The surface that the binder covers on this target, a VRR-NUC domain-containing protein from the Terrabacteria group, has two parts. One is a loop near the N-terminus that presents a leucine and a tyrosine. The other is the face of a helix near the C-terminus, where nonpolar side chains lie among charged ones, just before a tail rich in glutamate and glutamine.

Target sequence: MKLISWCDQNTDLYPDLALIFAIPSGENRHVLNAIRLKAQGVRPGVPDLCLPVPSGPYHGLYIELKALGGRASKDQSAWIRRLSAAGYRAAVCKGWRAARDVILEYLAASQEQEQPGETEQV

Starting binder, a 74-residue minibinder: SPRTPEELLKEIDRLIKRIIRAALLIEVYSRFLSDAVGAGDNAKKAKYTAKIIKNAEKIQRLAKRLIRALKELA

Co-folded model of the target and the binder:
């Protein structure tokens, strides 16, 4: 997918993008043993991506990637609610460009120079 | 106290990256603004207009600092 490639190509501007990672799904055609995956901690409905970087009031960002016509499943919606209640930002993004925009907006709070009233004297 | 050329080059690099990041945010907020206009959402329209202005003003300040650092290096 284009999102991870974009993140890798832009770590000079946003060093924290190096921390984004994909969360394995329980849907795998060649892995026939759902019990083994569950024992390894793979869980249905967990968002596709995590950026474990605090920003503003949030402890981190989770992203569920969907095609433009896609909708979150019942399990995905439950995870989004629970992550939000735990202090994370969790977003459903339709397409990689929407996810890019959310990541950039999310990182804005941690990237900002902070204080107004900074003197311009040199 | 004058800065060394190495210190100036690091500051110049930092300023350029901050300008680029601010410009990328303007692009993001421009898409959110376009969506808000298309939806007739006046609250989001005002919100994203303000965010674009804030970042444009930030670029102005950073550009002034960049020019000063470049003049000192020369």
């Amino acid at each position: 997918m284009k999102l991870i490639s974009w993140c890798d190509q832009n770590t000079d501007l946003y060093p924290d993008l190096a921390l984004i990672f994909a969360i394995p799904s329980g849907e795998n055609r060649h892995v026939l043993n759902a019990i083994r995956l569950k024992a390894q901690g793979v869980r249905p409905g967990v968002p596709d991506l995590c950026l474990p970087v605090p920003s503003g009031p949030y402890h981190g960002l989770y992203i569920e990637l969907k095609a433009l016509g896609g909708r979150a499943s019942k399990d995905q919606s439950a995870w989004i609610r629970r992550l939000s209640a735990a202090g994370y930002r969790a977003a459903v993004c339709k397409g990689w460009r929407a996810a890019r925009d959310v990541i950039l907006e999310y990182l804005a709070a941690s990237q900002e120079q902070e204080q107004p009233g900074e003197t311009e004297q040199v | 106290s004058p800065r060394t050329p190495e210190e100036l080059l690091k500051e110049i690099d930092r300023l350029i990256k901050r300008i680029i990041r601010a410009a990328l945010l303007i692009e993001v907020y421009s898409r959110f603004l376009s969506d808000a206009v298309g939806a007739g959402d006046n609250a989001k329209k005002a919100k994203y207009t303000a965010k674009i202005i804030k970042n444009a003003e930030k670029i102005q300040r950073l550009a002034k600092r960049l020019i000063r650092a470049l003049k000192e290096l020369a």

All structures and outcomes here are model predictions, and experiments might tell a different story.

The starting binder lies against the target with its first helix. Its K17, I20, R21 and L24 gather around target L13 and Y14, with R21 hydrogen-bonding to the L13 backbone. Farther along, L25, V28 and F32 rest on the target helix, while E27 and R31 form salt bridges with target R100 and D101, respectively. Each trial makes substitutions in the incumbent, the best binder so far, and is judged against it.

Trial 1 makes K17A and E27D, and the variant scores far below the starting design. Alanine gives up most of the chain that K17 lays against target L13, and aspartate has less reach than the glutamate that pairs with target R100. The model cannot place this variant reliably, so its contacts are unknown and neither substitution can be singled out.

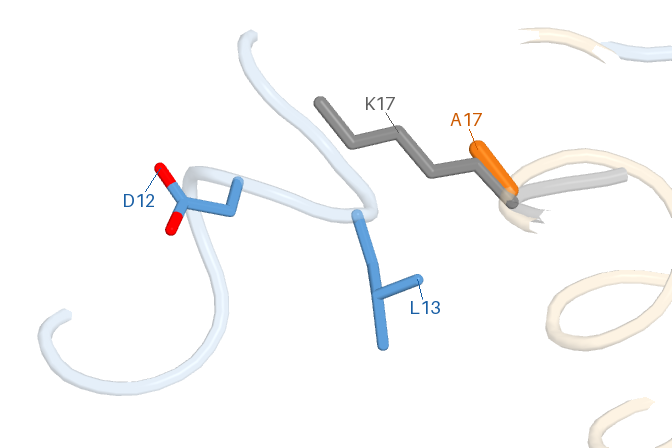
K17A, laid onto the earlier pose near target D12 and L13, with the old side chain gray, the new one orange and target residues blue. Here and below, any dashes link polar atoms that lie close in one sampled model; the text goes by what most predictions agree on, which may be fewer bonds.

Trial 2, L24D with R65L, is superior by the score. The leucine at 24 lies against target Y14, whereas the aspartate hydrogen-bonds to it, a reminder that tyrosine offers a polar hydroxyl as well as a ring. On the second helix, R65 has no lasting contact and L65 only grazes target E118. The binder also shifts, and its R18 comes to rest on target Q115. The hydrogen bond is a plausible contributor, but the gain belongs to the pair, and both substitutions enter the new incumbent.

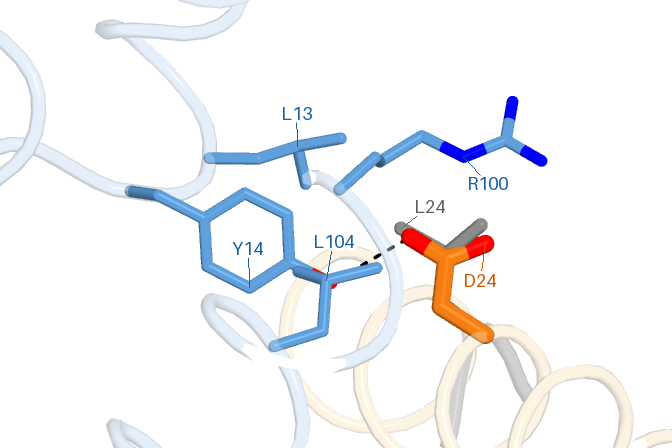
L24D among target L13, Y14, R100 and L104.

Trial 3 combines R18Y and D24R and is predicted to destabilize the complex greatly. In the incumbent, R18 hydrogen-bonds to target Q115 and forms a salt bridge with E118; tyrosine holds neither. Arginine at 24 still touches target Y14, but its hydrogen bond goes to N10, and binder R21 loses its packing on target L13. The long arginine may disturb the fit around this loop, although the lost tail contacts could also matter.

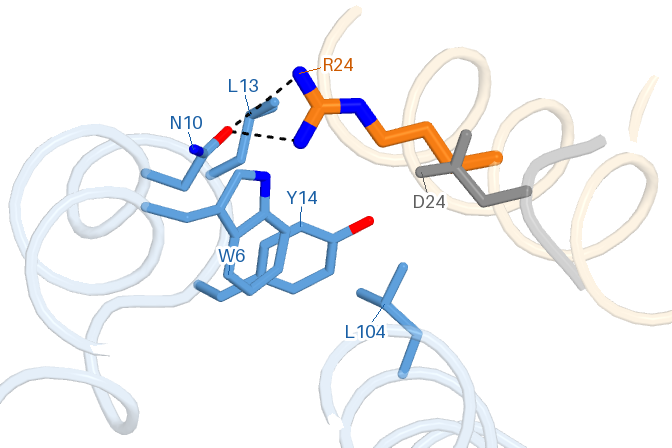
D24R with target W6, N10, L13, Y14 and L104.

In trial 4, R21M, L25S and V28H together score far below the incumbent, and no dependable pose emerges. Methionine cannot supply the side-chain hydrogen bond that R21 makes to the target L13 backbone. Serine shrinks the nonpolar surface facing target A108, and histidine puts a polar ring where valine fits against D101 and L104. Any of these could be costly.

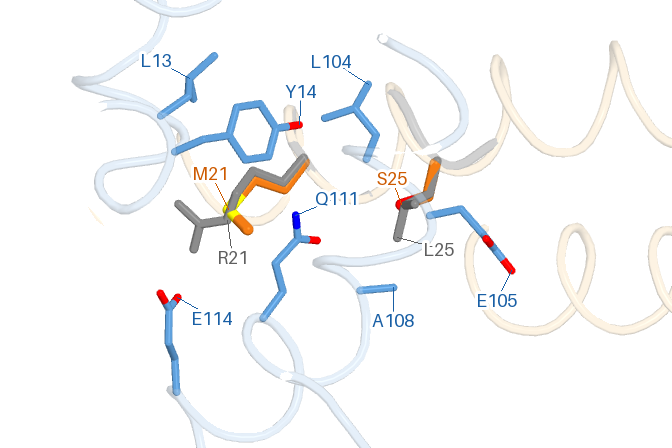
R21M and L25S, laid onto the earlier pose near target L13, Y14, A108 and Q111.

Trial 5 tests E11L alone, and the score is essentially unchanged. The glutamate sits near the like charge of target E118, while the leucine just brushes Q121. Binder L65 gains packing on target E120, and R18 loses its packing on Q115. Removing a repulsion sounds useful, but here it brings no net benefit, and the incumbent stays.

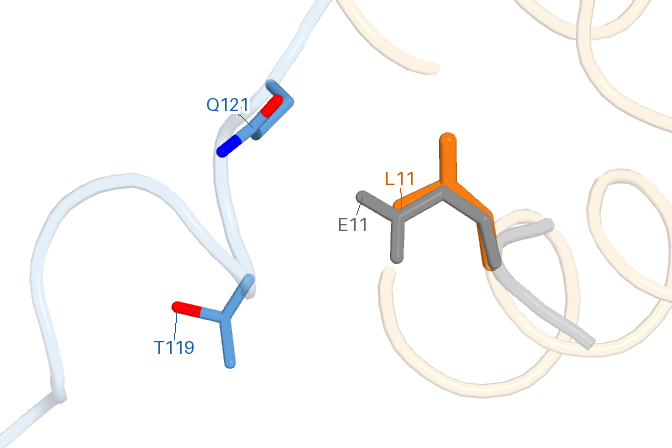
E11L near target T119 and Q121.

With R14N and V28I, trial 6 is inferior by the score. Binder R14 lightly touches target Q115 and E118, and asparagine keeps only the touch on Q115. Isoleucine packs on target D101 and L104 just as valine does. Its extra carbon may fit less well, or the lost positive charge near the acidic tail may count, but such similar contacts do not settle the matter.

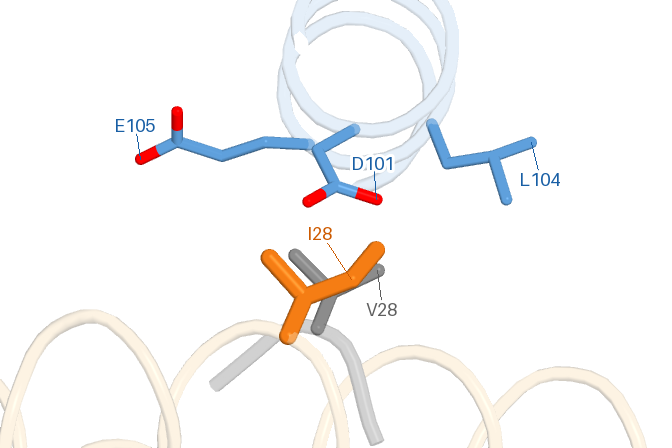
V28I against target D101, L104 and E105.

Trial 7 makes the single substitution F32W, which is predicted to stabilize the complex. Phenylalanine lies on target D101 and E105, and the larger tryptophan keeps both while reaching V102. Binder Y29 also gains a hydrogen bond to target E105, although R18 gives up its packing on Q115. The broader ring probably helps by covering more of the helix, including the carbon portions of its acidic side chains. W32 joins the incumbent.

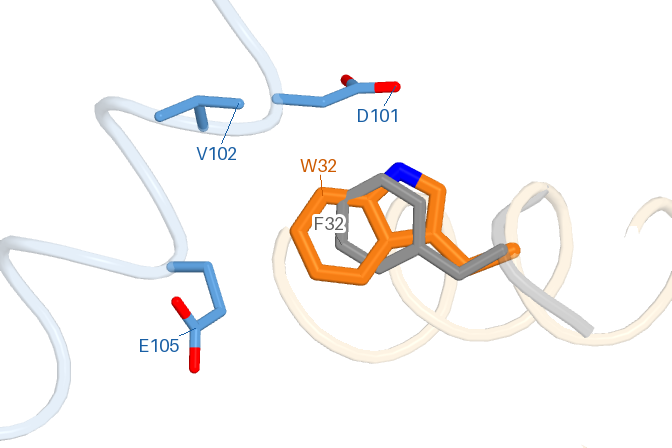
F32W over target D101, V102 and E105.

Trial 8 brings Y29R, W32Y and L62D, and the result scores below the incumbent. Arginine at 29 trades the tyrosine's packing and hydrogen bond on target E105 for salt bridges with E105 and E112. Tyrosine at 32 touches only E105, leaving D101 and V102, and aspartate at 62 loses the leucine's faint contact with E118. The binder moves, breaking the salt bridges from its R18 to target E118 and from its K54 to target E112. The new charge pairs apparently fail to repay these losses.

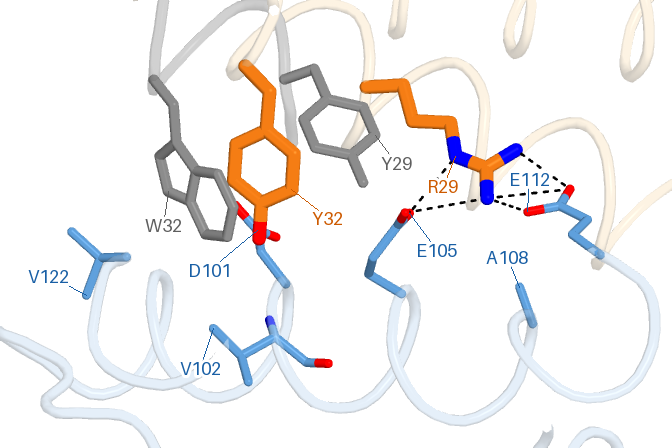
W32Y and Y29R near target D101, V102, E105 and E112.

Trial 9 pairs K10A with E11L and scores level with the incumbent. Position 10 stays clear of the target either way, while L11 packs on target E118 where the glutamate has no steady partner. Binder R14 and R18 add contacts with the tail, but K54 loses its salt bridge to target E112. The tail contacts seem merely to be reshuffled, and neither substitution is kept.

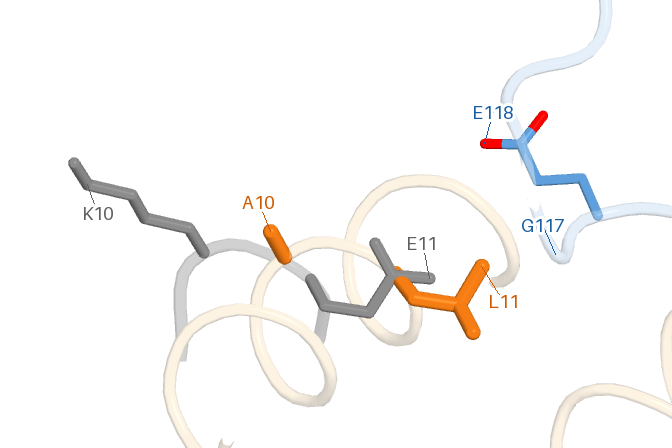
E11L and K10A, with target G117 and E118.

Trial 10, R31W alone, is far inferior by the score. The arginine forms a salt bridge with target D101 despite sitting close to the positive R100. Tryptophan removes that repulsion along with the bridge, and the model no longer finds a convincing placement. Lost charge pairing, added bulk or both may be responsible. A residue that helps at position 32 need not suit its neighbor.

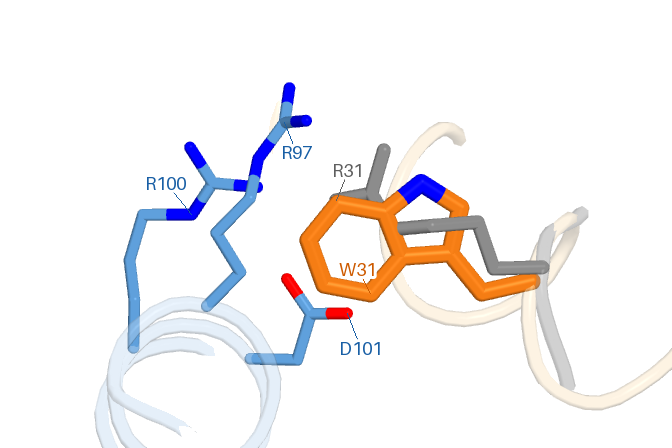
R31W, laid onto the earlier pose near target R97, R100 and D101.

In trial 11, R18I leaves the score about where it was. The salt bridge to target E118 gives way to packing on E114, and the binder shifts so that its L62 meets target P116. The bridge therefore looks replaceable, which hints that D24R may be the more damaging half of trial 3, though the incumbent has since changed. R18 stays.

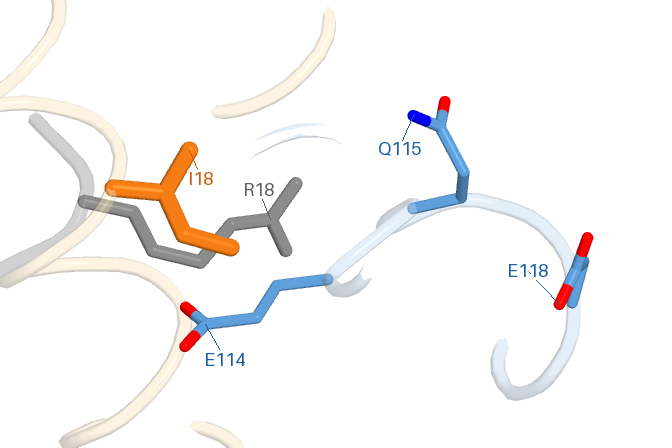
R18I near target E114, Q115 and E118.

Trial 12 makes R14M and K54M, with no appreciable effect on the score. The salt bridges from binder R14 to target E118 and from K54 to target E112 both vanish, and neither methionine finds a lasting partner. Charge pairs on an exposed, probably mobile tail may be worth little, since water competes for both partners. The incumbent stands.

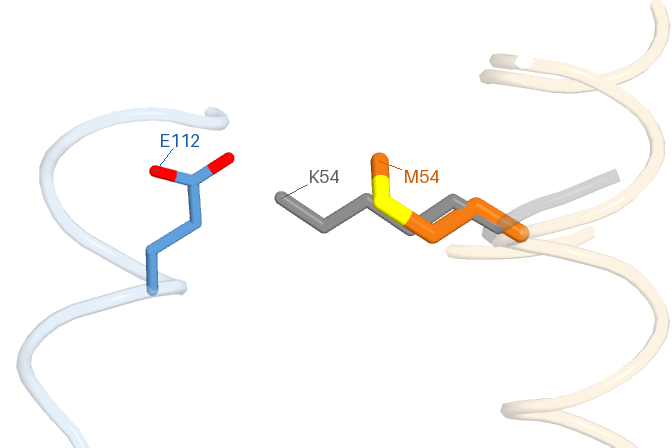
K54M near target E112.

Trial 13 combines E11L, E27G and K51E, and it scores above the incumbent. L11 grazes target G117 and E118. Positions 27 and 51 have no steady contact before or after, since the starting salt bridge between binder E27 and target R100 is already gone. Elsewhere, binder R14 packs on target Q115, and K58 replaces K54 as the partner of target E112. These small changes do not explain the gain, and E11L has been neutral before, so no single substitution earns the credit. All three are carried forward.

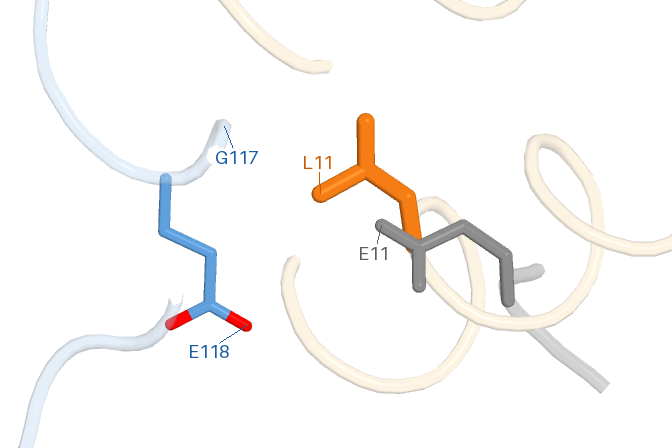
E11L beside target G117 and E118.

Trial 14 trims one side chain with V28A and is predicted to destabilize the complex. Valine touches target D101 and L104, but alanine reaches only D101. Binder D24 picks up contact with target L104, and L25 with E105, without making up the difference. Because the substitution stands alone, it suggests that valine's snug fit against L104 is valuable.

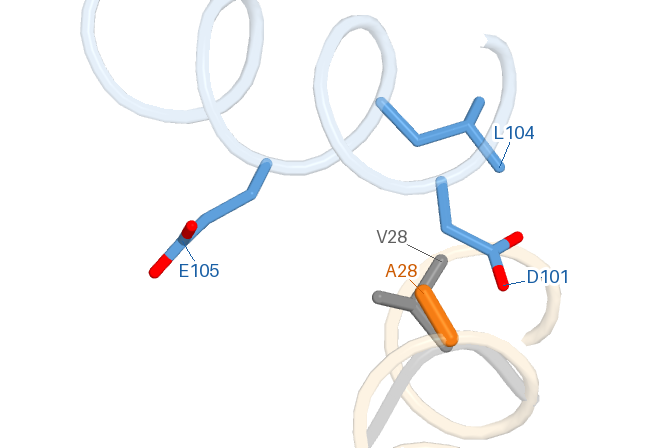
V28A facing target D101, L104 and E105.

Trial 15 introduces R14H and V28H, and the variant is greatly inferior by the score. H14 stays on target Q115 and replaces the E118 salt bridge with hydrogen bonds to E118 and the Q113 backbone. H28 retains target L104 but loses D101. Binder R18 and R21 form salt bridges with target E112, while K17 leaves target L13, R18 leaves E114, and Y29 loses its hydrogen bond to E105. Since position 14 accepts methionine in trial 12, an ill-fitting ring at 28 is the likelier cause, though it is not tested alone.

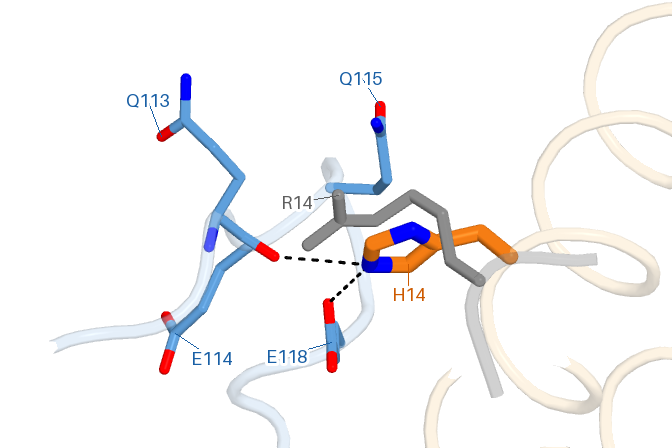
R14H among target Q113, E114, Q115 and E118.

In trial 16, R21K and R31L score far below the incumbent, leaving no trustworthy pose to inspect. Lysine keeps the charge at 21 but lacks the broad guanidinium group of the arginine, which bonds to the target L13 backbone and lies against L13, Y14 and Q111. Leucine at 31 cannot form the salt bridge with target D101. The result echoes R31W, so it cannot show how much R21K costs.

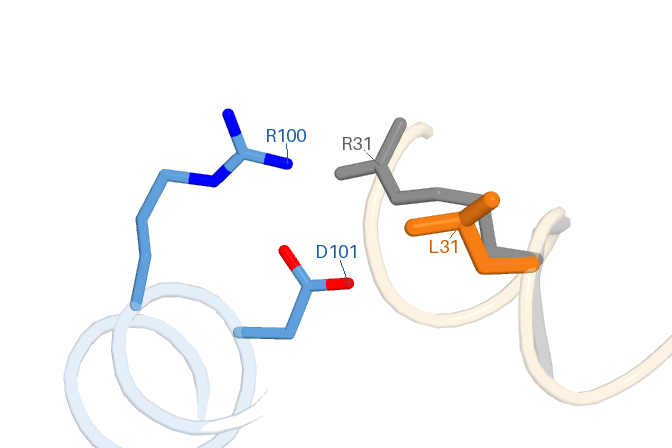
R31L, laid onto the earlier pose near target R100 and D101.

Trial 17 makes the conservative substitution K64R, and the score hardly moves. Lysine only skims target E120, whereas arginine forms a salt bridge with it, and binder L65 packs on the same glutamate. Added contact with the tail again brings no clear reward, and K64 stays.

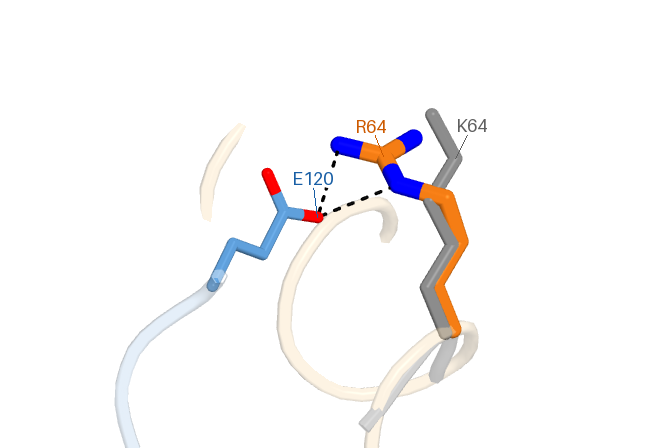
K64R beside target E120.

Trial 18, R31N with W32R, is predicted to destabilize the complex severely. Asparagine reduces the salt bridge with target D101 to a hydrogen bond. Arginine at 32 pairs with target E105, but it abandons the tryptophan's packing across D101, V102 and E105 and approaches the positive R89. Binder L65 and R68 gain contact with target E120, which seems poor compensation for weakening both positions on the helix.

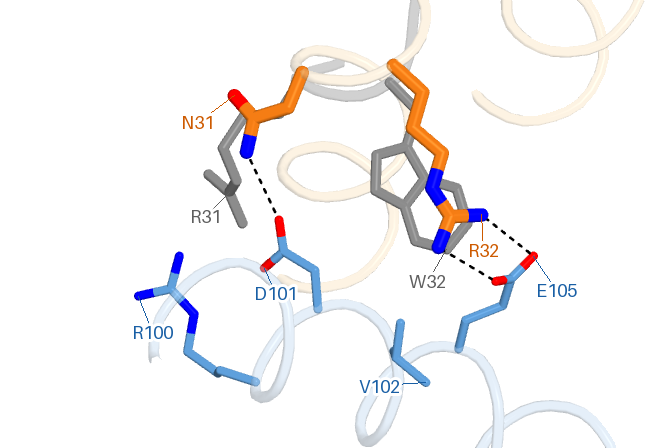
W32R and R31N against target R100, D101, V102 and E105.

The best design overall comes from trial 13. It carries E11L, L24D, E27G, F32W, K51E and R65L, scores far above the starting binder, and has a confidently predicted interface.

Final binder: SPRTPEELLKLIDRLIKRIIRAADLIGVYSRWLSDAVGAGDNAKKAKYTAEIIKNAEKIQRLAKLLIRALKELA

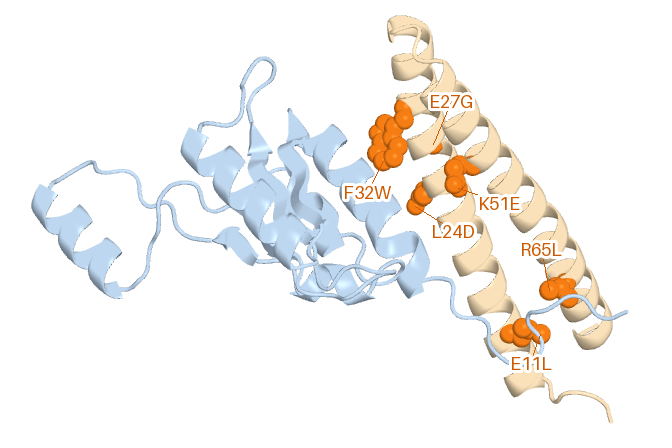
The whole final complex, with the target pale blue, the binder pale orange and the side chains that differ from the start as orange spheres.

Against this target, the predictions favor a first helix that holds both the L13–Y14 loop and the helical face from D101 to A108. The clearest preferences lie on that face. Binder position 28 suits valine, as alanine scores lower and so does every variant with a larger residue there. Position 31 suits an arginine paired with target D101, and position 32 a broad tryptophan across D101, V102 and E105. Binder L25 on target A108 and Y29 on E105 complete the patch, though neither is varied alone.

At the loop, the favored arrangement has binder K17 and I20 on target L13, R21 bonded to its backbone, and aspartate at 24 hydrogen-bonded to Y14. This evidence is less direct, because I20 is never varied and the others change only in combinations. The predictions argue against arginine at 24, histidine at 28, any tested replacement of R21 or R31, and trading aromatic packing at 32 for a charge pair. They also give little reason to chase salt bridges with the acidic tail, which can come and go with almost no effect on predicted binding.